A phenylalanine near the N-terminus of the target, a bacterial YfiR family protein, lay on a helix within a site that mixed nonpolar and charged side chains. The binder was a 125-residue nanobody (VHH). All structures were computed, and every statement about binding came from a prediction of the interface, with nothing measured.

Target sequence: MRAAFVLNFLKFAEWPTATPADSASALIIAALGTDAQSAALQAGLDGKEIQGRRITVRVFQDAEQWRREGKGCQALFITPSAAETWAELRAEIAGQPVLTICESPGFCEQGGMINLYEDDHRIRFEANPAAADQAGLKLRSTLLTLATIVKTKGGK

Starting nanobody: QVQLVESGGGSVQAGGSLRLSCAASGQTDDIVTVGWFRQAPGKEREGVAALSGWSGKAYYADSVKGRFTVSLDNAKNTVYLQMNSLKPEDTALYYCAAETFDGLGGSSSYKYDYWGQGTQVTVSA

Predicted structure:
């Protein structure tokens, strides 16, 4: 069930590069933090496919390990235990087409692209399409109609 | 498309136990929430329990809290409702329902998109 959200986020995001090699290459999701959420994400998504591209989830203990070993991902999932590192990570990936996903209040206001939250015992999500656009990603209208739209605090 | 099939209903005496199963098939990767509902004759359908797909938390109606437990078997795509200490008031047709990603509304009502046909639970005094 956790996989359903991330599968659909990947399905309705468009990355700027579209060569035949890119279309056949894996979709690499970097999961930052060793929380149970990262393990569940890997178990639910590893080996699944979106539009012919196989999904690979790589789990990193912290931002330092990700910097050494995890660059080149198409999506970055930041667990709650790693959420405080977002400000540094945002600067490091600025302008790169990396889909950013978190479940920590304020993530989208701080320039994150997708943030999951609970409302009335149901899971919902925020989207920041301006942040995605600035990174060269397009969030499809199908996804945006299901989201609460959020802007970066301070108008960026 | 998602198909849901309930099983495990039956007749039991008060104080007894039953375990209901909800087997999901089809596009099960799109399921974000599974809920259990019941409808007694002449009454409105009411929510009994739900299992959140993201948090893994279970939610229960006050009338069943402490007696009913919902759980998931990912390998079988099956959600269970364990019903203990059953009372005659628990007699109803029990349904499972699924909310899918496409059924999420930004600010609209929370809807379950797919429903099973139901399984009867009868609790005699």
């Amino acid at each position: 069930m956790r996989a359903a959200f991330v599968l659909n986020f990947l399905k309705f995001a468009e990355w700027p590069t579209a060569t035949p090699a890119d279309s056949a290459s894996a979709l690499i999701i970097a999961a930052l933090g060793t929380d149970a959420q990262s393990a569940a994400l890997q178990a639910g998504l590893d080996g699944k496919e979106i539009q012919g591209r196989r999904i690979t989830v790589r789990v990193f203990q912290d931002a330092e390990q990700w910097r050494r070993e995890g660059k080149g991902c198409q999506a970055l999932f930041i667990t709650p235990s790693a959420a405080e590192t977002w400000a540094e990570l945002r600067a490091e990936i600025a302008g790169q087409p990396v889909l950013t996903i978190c479940e920590s209040p304020g993530f989208c206001e701080q320039g994150g692209m997708i943030n999951l939250y609970e409302d009335d015992h149901r899971i919902r999500f925020e989207a920041n399409p301006a942040a995605a656009d600035q990174a060269g990603l397009k969030l499809r209208s199908t996804l945006l109609t299901l989201a609460t739209i959020v802007k970066t605090k301070g108008g960026k | 498309q998602v198909q849901l099939v309930e099983s495990g209903g039956g007749s039991v005496q008060a104080g007894g136990s039953l375990r209901l199963s909800c087997a999901a098939s089809g596009q099960t990767d799109d399921i974000v929430t599974v809920g259990w509902f019941r409808q007694a004759p002449g009454k409105e359908r009411e929510g009994v329990a739900a299992l959140s797909g993201w948090s893994g938390k279970a939610y229960y109606a006050d009338s069943v809290k402490g007696r009913f437990t919902v759980s998931l078997d990912n390998a079988k795509n099956t959600v269970y409702l364990q019903m203990n200490s059953l009372k005659p008031e628990d007699t109803a047709l029990y349904y499972c329902a699924a909310e899918t990603f496409d059924g999420l509304g930004g600010s609209s009502s929370y809807k379950y998109d797919y429903w099973g046909q139901g399984t009867q639970v009868t609790v005699s005094a």

Residues were numbered sequentially along each chain, without an antibody numbering scheme. Each round made one substitution in the baseline, meaning the best nanobody up to that point, and compared the result with it.

In round 1, p.Phe101Val in CDR3 was predicted to impair binding. It exchanged an aromatic ring for a short, branched side chain with less nonpolar surface. Neither the starting nanobody nor the variant could be placed reliably on the target, so the decline could not be traced to a contact, and Phe101 was kept.

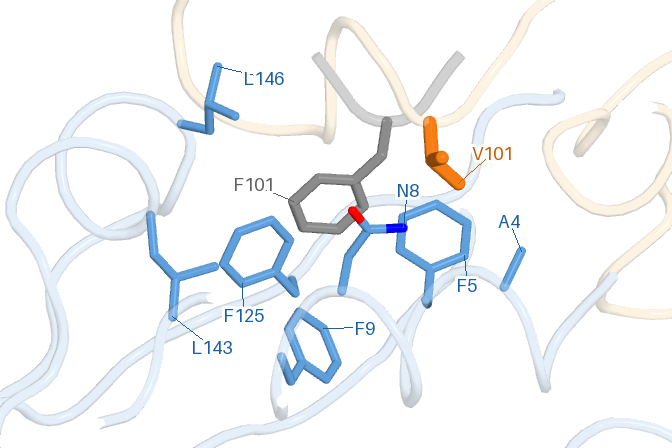
The p.Phe101Val substitution, with the old side chain in gray, the new one in orange and target residues, including Phe5, Phe9 and Phe125, in blue. Each close-up shows one of several predicted models, with close polar atoms joined by dashes; the text goes by what most predictions agree on, which may be fewer bonds.

Round 2 introduced p.Gly53Arg in CDR2, which was expected to hurt. Arginine added a long, positively charged side chain and restricted a backbone that glycine had left flexible. With both poses uncertain, it was unclear which property mattered, and the baseline did not change.

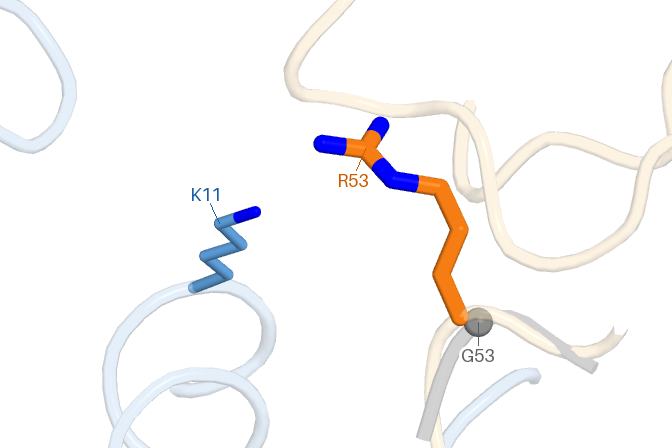
The p.Gly53Arg substitution near target Lys11, with the old binder laid onto the new pose.

The CDR3 substitution p.Leu104Tyr, in round 3, was predicted to impair binding. An aliphatic side chain gave way to a larger, flat ring bearing a hydroxyl group. Neither model was dependable enough to show how the target received it, and leucine was retained.

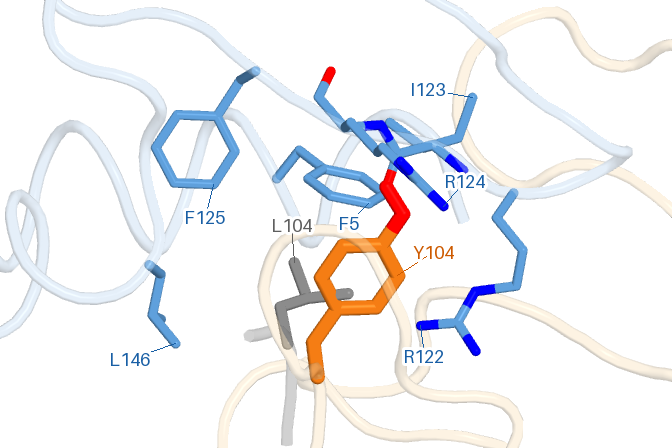
The p.Leu104Tyr substitution with target Phe5, Arg124, Phe125 and Leu146.

Round 4 turned to CDR1, where p.Ile31Tyr was expected to hurt. The new residue was longer and more polar than the branched isoleucine. The nanobody's placement remained unresolved, leaving the result without a structural explanation, and the variant was dropped.

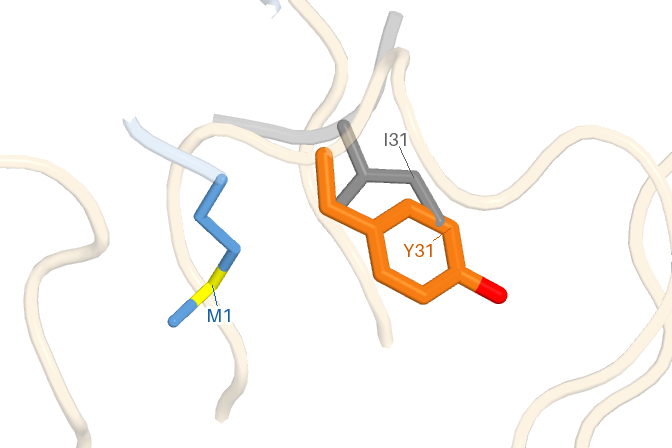
The p.Ile31Tyr substitution beside target Met1.

For p.Phe101Pro in CDR3, tested in round 5, the prediction was impaired binding. Proline removed the aromatic ring and the backbone amide hydrogen while constraining the loop. No trustworthy contacts were available, although loss of the ring was a plausible cause shared with the valine variant. Phe101 stayed.

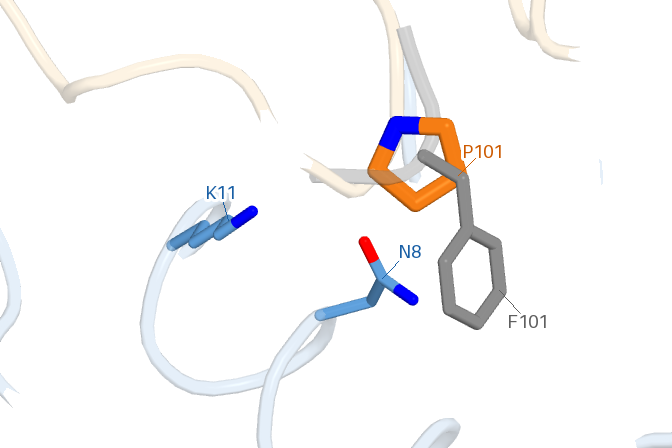
The p.Phe101Pro substitution near target Asn8 and Lys11, with the old binder superimposed on the new pose.

In round 6, p.Trp54Met in CDR2 was expected to hurt. Methionine preserved hydrophobic character but lacked the broad, rigid indole and its hydrogen-bond donor. The models were too uncertain to distinguish these effects, and tryptophan remained in the baseline.

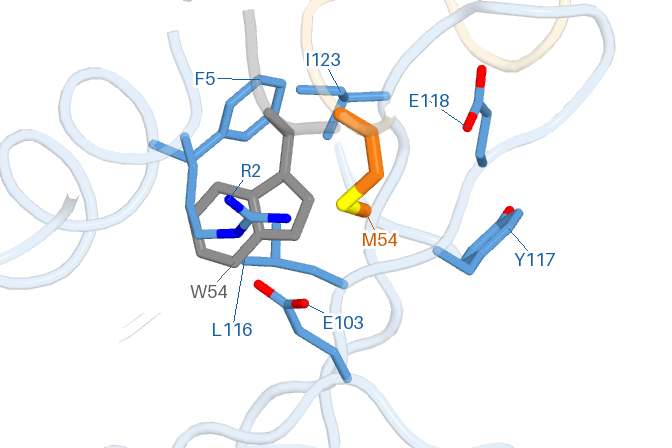
The p.Trp54Met substitution with target Phe5, Glu103, Leu116 and Ile123.

Round 7 tested p.Leu104Phe in CDR3, and it was predicted to impair binding. Again there was no reliable pose before or after. Because phenylalanine lacked the hydroxyl of tyrosine yet also fell short of leucine, the size or shape of the ring seemed a likelier problem than polarity. The starting nanobody was still the baseline.

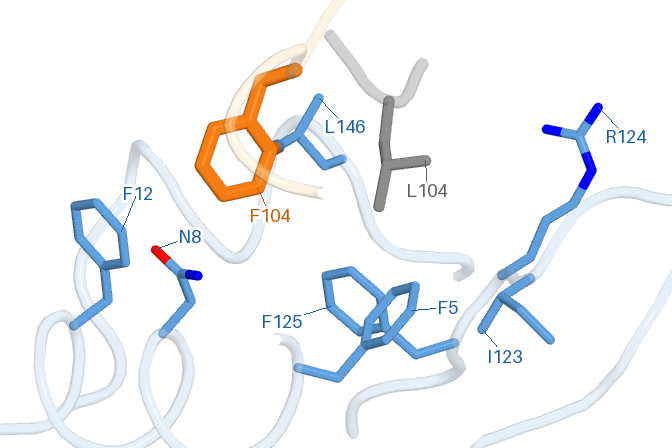
The p.Leu104Phe substitution with target Phe5, Phe12, Phe125 and Leu146.

In round 8, p.Tyr110Glu in CDR3 was predicted to improve binding. The nanobody now adopted a defined pose, although its Glu110 made no consistent contact with the target, so direct contacts did not explain the gain. Replacing an aromatic ring with a carboxylate may have altered the loop's preferred conformation or its charge balance. This variant became the baseline.

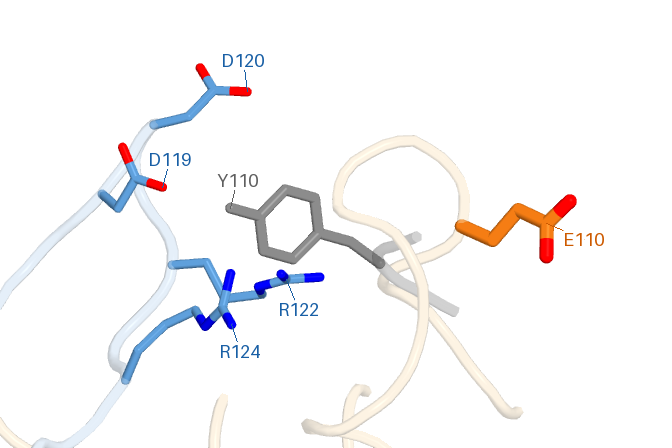
The p.Tyr110Glu substitution with target Asp119, Asp120, Arg122 and Arg124.

Round 9 placed p.Asp29Trp in CDR1, a change expected to hurt severely. In the baseline, binder Asp29 rested against target Leu7 and formed a salt bridge with target Lys48. With tryptophan there, the nanobody no longer had a dependable pose. A bulky, neutral indole could not replace the charge pair, which probably contributed to the loss, and Asp29 was kept.

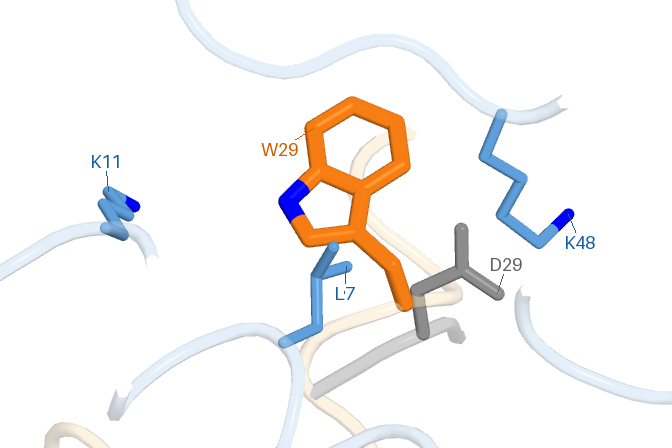
The p.Asp29Trp substitution with target Leu7, Lys11 and Lys48.

The substitution in round 10, p.Gly106Lys in CDR3, was expected to help. Binder Gly106 had only grazed target Arg122, whereas Lys106 made a backbone hydrogen bond to it, and binder Gly103 gained one as well. Around target Met1, binder Leu51 came into contact while Val34 and Leu72 lost theirs. Since the new hydrogen bonds used the main chain, lysine may have acted by settling a flexible loop against Arg122, a residue its positive charge would not attract. It was carried forward alongside Glu110.

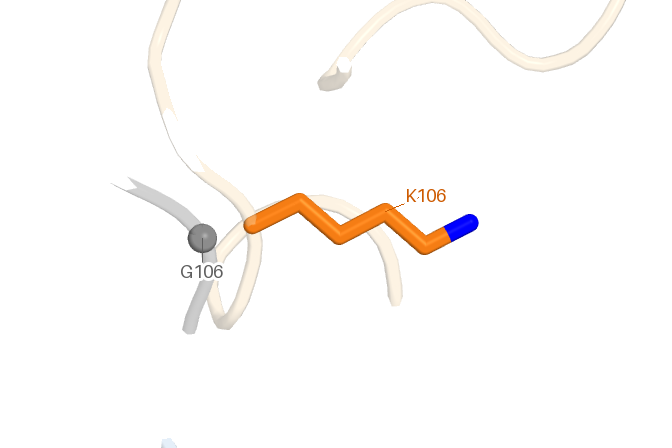
The p.Gly106Lys substitution, with no target residue close enough to be drawn.

In round 11, p.Asp30Trp in CDR1 was predicted to impair binding greatly. Binder Asp30 had made only glancing contact with target Ala4 and Asn8, and tryptophan packed against target Phe12 instead. Both neighbours in the binder lost packing, however: Asp29 against target Lys48, and Ile31 against target Met1. The large ring appeared to gain its own contact at the expense of the surrounding loop, and removal of the negative charge may have added to the cost. The variant was discarded.

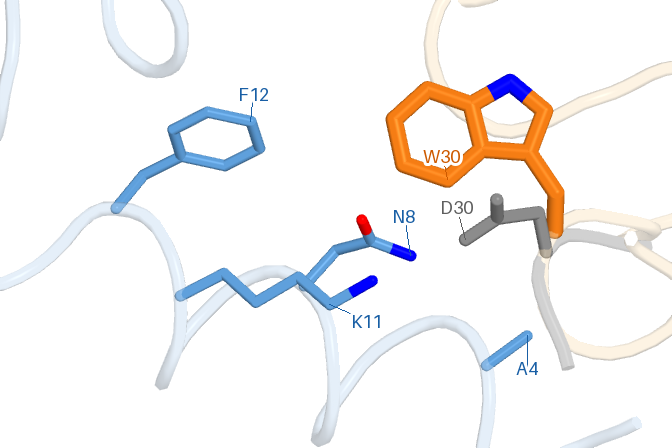
The p.Asp30Trp substitution with target Ala4, Asn8, Lys11 and Phe12.

Round 12 examined p.Asp29Tyr in CDR1, which was expected to hurt substantially. Like the aspartate, tyrosine lay against target Leu7 and Lys48, but the salt bridge to Lys48 was gone. A new hydrogen bond from binder Asp30 to target Asn8 did not compensate. With the packing partners preserved, the result pointed to charge as the valuable feature of Asp29, which remained in place.

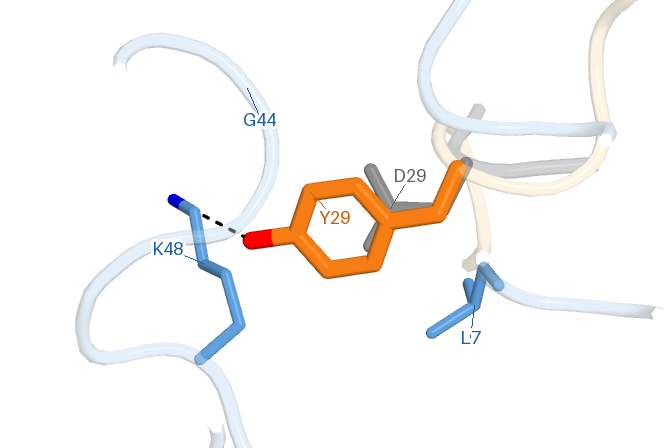
The p.Asp29Tyr substitution with target Leu7, Gly44 and Lys48.

With p.Leu104Trp in CDR3, round 13 produced a variant whose binding was predicted to be sharply impaired. Binder Leu104 had packed against target Phe125 and made a backbone hydrogen bond to target Arg124. The tryptophan variant could not be positioned with confidence and was set aside. All three aromatic replacements had fared worse than leucine, suggesting that a ring fitted poorly where the backbone had to approach the target closely.

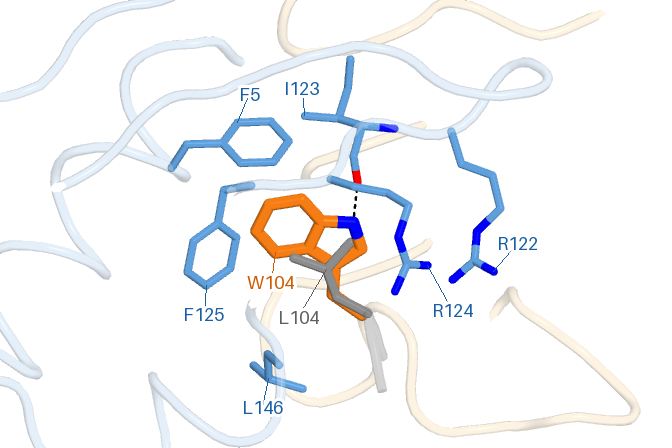
The p.Leu104Trp substitution with target Phe5, Arg124, Phe125 and Leu146.

Round 14 repeated p.Asp29Trp, now on the baseline containing Lys106, and it was again expected to hurt severely. This time the variant had an interpretable pose. Tryptophan kept the contact with target Leu7 but lost both the packing and the salt bridge with target Lys48, while binder Asp30 gained a hydrogen bond to target Asn8. As with tyrosine, added nonpolar surface seemed a poor exchange for the ion pair, and the baseline stood.

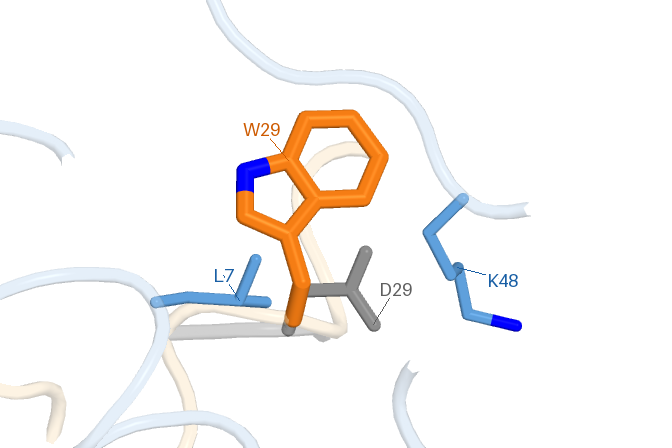
The p.Asp29Trp substitution with target Leu7 and Lys48.

In round 15, p.Phe101Pro was retested on the current baseline and was predicted to impair binding greatly. Binder Phe101 sat among target Phe5, Asn8, Phe9, Phe125, Leu143 and Leu146, a largely hydrophobic pocket well suited to an aromatic ring. The proline variant had no reliable placement and was not kept. Failure to fill this pocket could also have accounted for the earlier valine and proline results, with proline possibly distorting CDR3 as well.

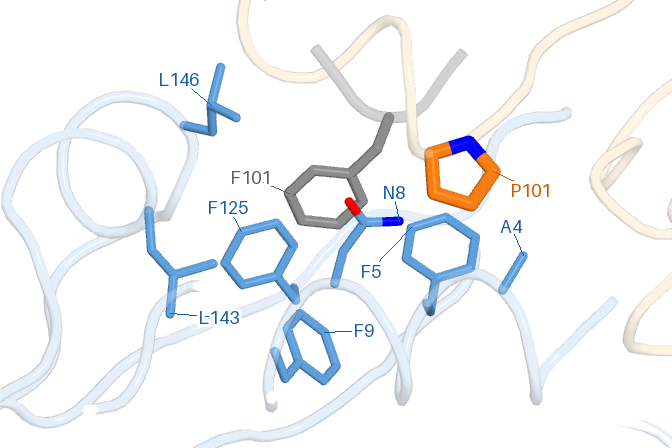
The p.Phe101Pro substitution with target Phe5, Asn8, Phe9, Phe125, Leu143 and Leu146.

Round 16 introduced p.Ser52Leu in CDR2, which was predicted to improve binding greatly. Binder Ser52 had only brushed target Met1 and Ile123, whereas leucine packed against target Glu118, His121 and Ile123. The larger nonpolar side chain probably filled space that serine had left open. Elsewhere, binder Asp30 gained a hydrogen bond to target Asn8, binder Trp54 gained a backbone hydrogen bond to target Gln37, and binder Val34 replaced Leu51 against target Met1. Binder Asp29 lost its packing against target Lys48 but kept the salt bridge, and a main-chain hydrogen bond between binder Gly53 and target Arg2 disappeared. The substitution was carried forward.

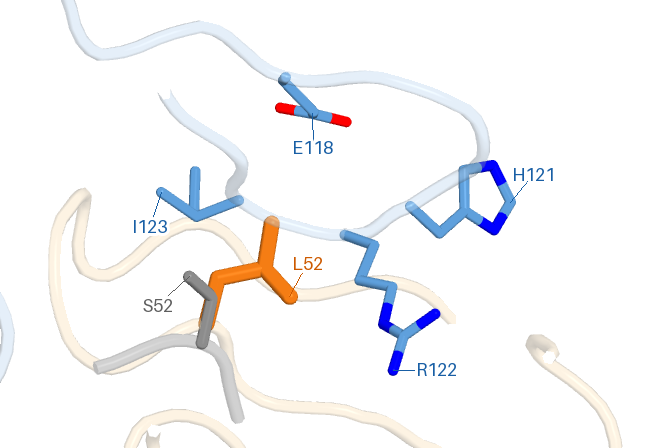
The p.Ser52Leu substitution with target Glu118, His121, Arg122 and Ile123.

The best design overall was p.Ser52Leu + p.Gly106Lys + p.Tyr110Glu. It had a confidently modelled interface and was predicted to bind far better than the starting nanobody.

Final nanobody: QVQLVESGGGSVQAGGSLRLSCAASGQTDDIVTVGWFRQAPGKEREGVAALLGWSGKAYYADSVKGRFTVSLDNAKNTVYLQMNSLKPEDTALYYCAAETFDGLGKSSSEKYDYWGQGTQVTVSA

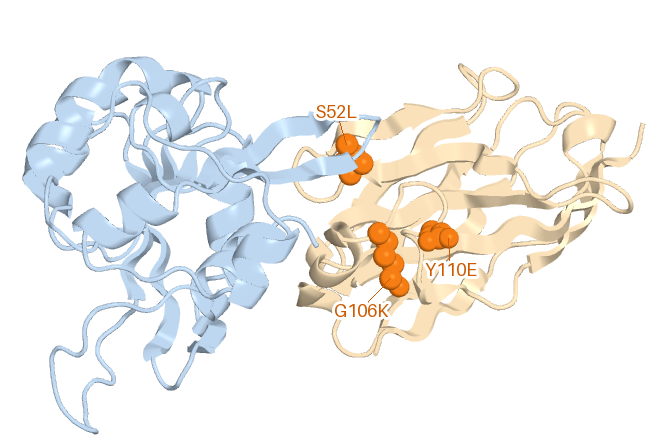
The whole final complex, with the target in pale blue, the binder in pale orange and the side chains that differ from the start as orange spheres.

Taken together, the predictions favored a hydrophobic core built around target Phe5, with each side chain matched to its space. Binder position 101 was best served by phenylalanine, which occupied the pocket lined by target Phe5, Phe9 and Phe125. At binder position 54, tryptophan was preferred to methionine; in the final model it packed against target residues including Phe5, Val6, Leu41, Phe77 and Leu116 and hydrogen-bonded to Glu103. Leucine was favored both at binder position 104, against target Phe5, Phe125 and Leu146, and at position 52, against target Glu118, His121 and Ile123. Binder Ile31, Val34, Leu72 and Val79 supplied an aliphatic surface for target Met1.

Around that core, the predictions favored complementary charges and backbone hydrogen bonds. Binder Asp29 and Asp30 formed salt bridges with target Lys48 and Lys11, respectively. Target Arg122 was held by a salt bridge from binder Glu99, which was never varied, and by backbone hydrogen bonds from binder Gly103 and Lys106. Glutamate was preferred to tyrosine at binder position 110, apparently for indirect reasons. The changes to avoid, according to the models, were aromatic residues at binder positions 29, 30, 31 and 104, arginine at position 53, and smaller side chains in place of the rings of Trp54 and Phe101.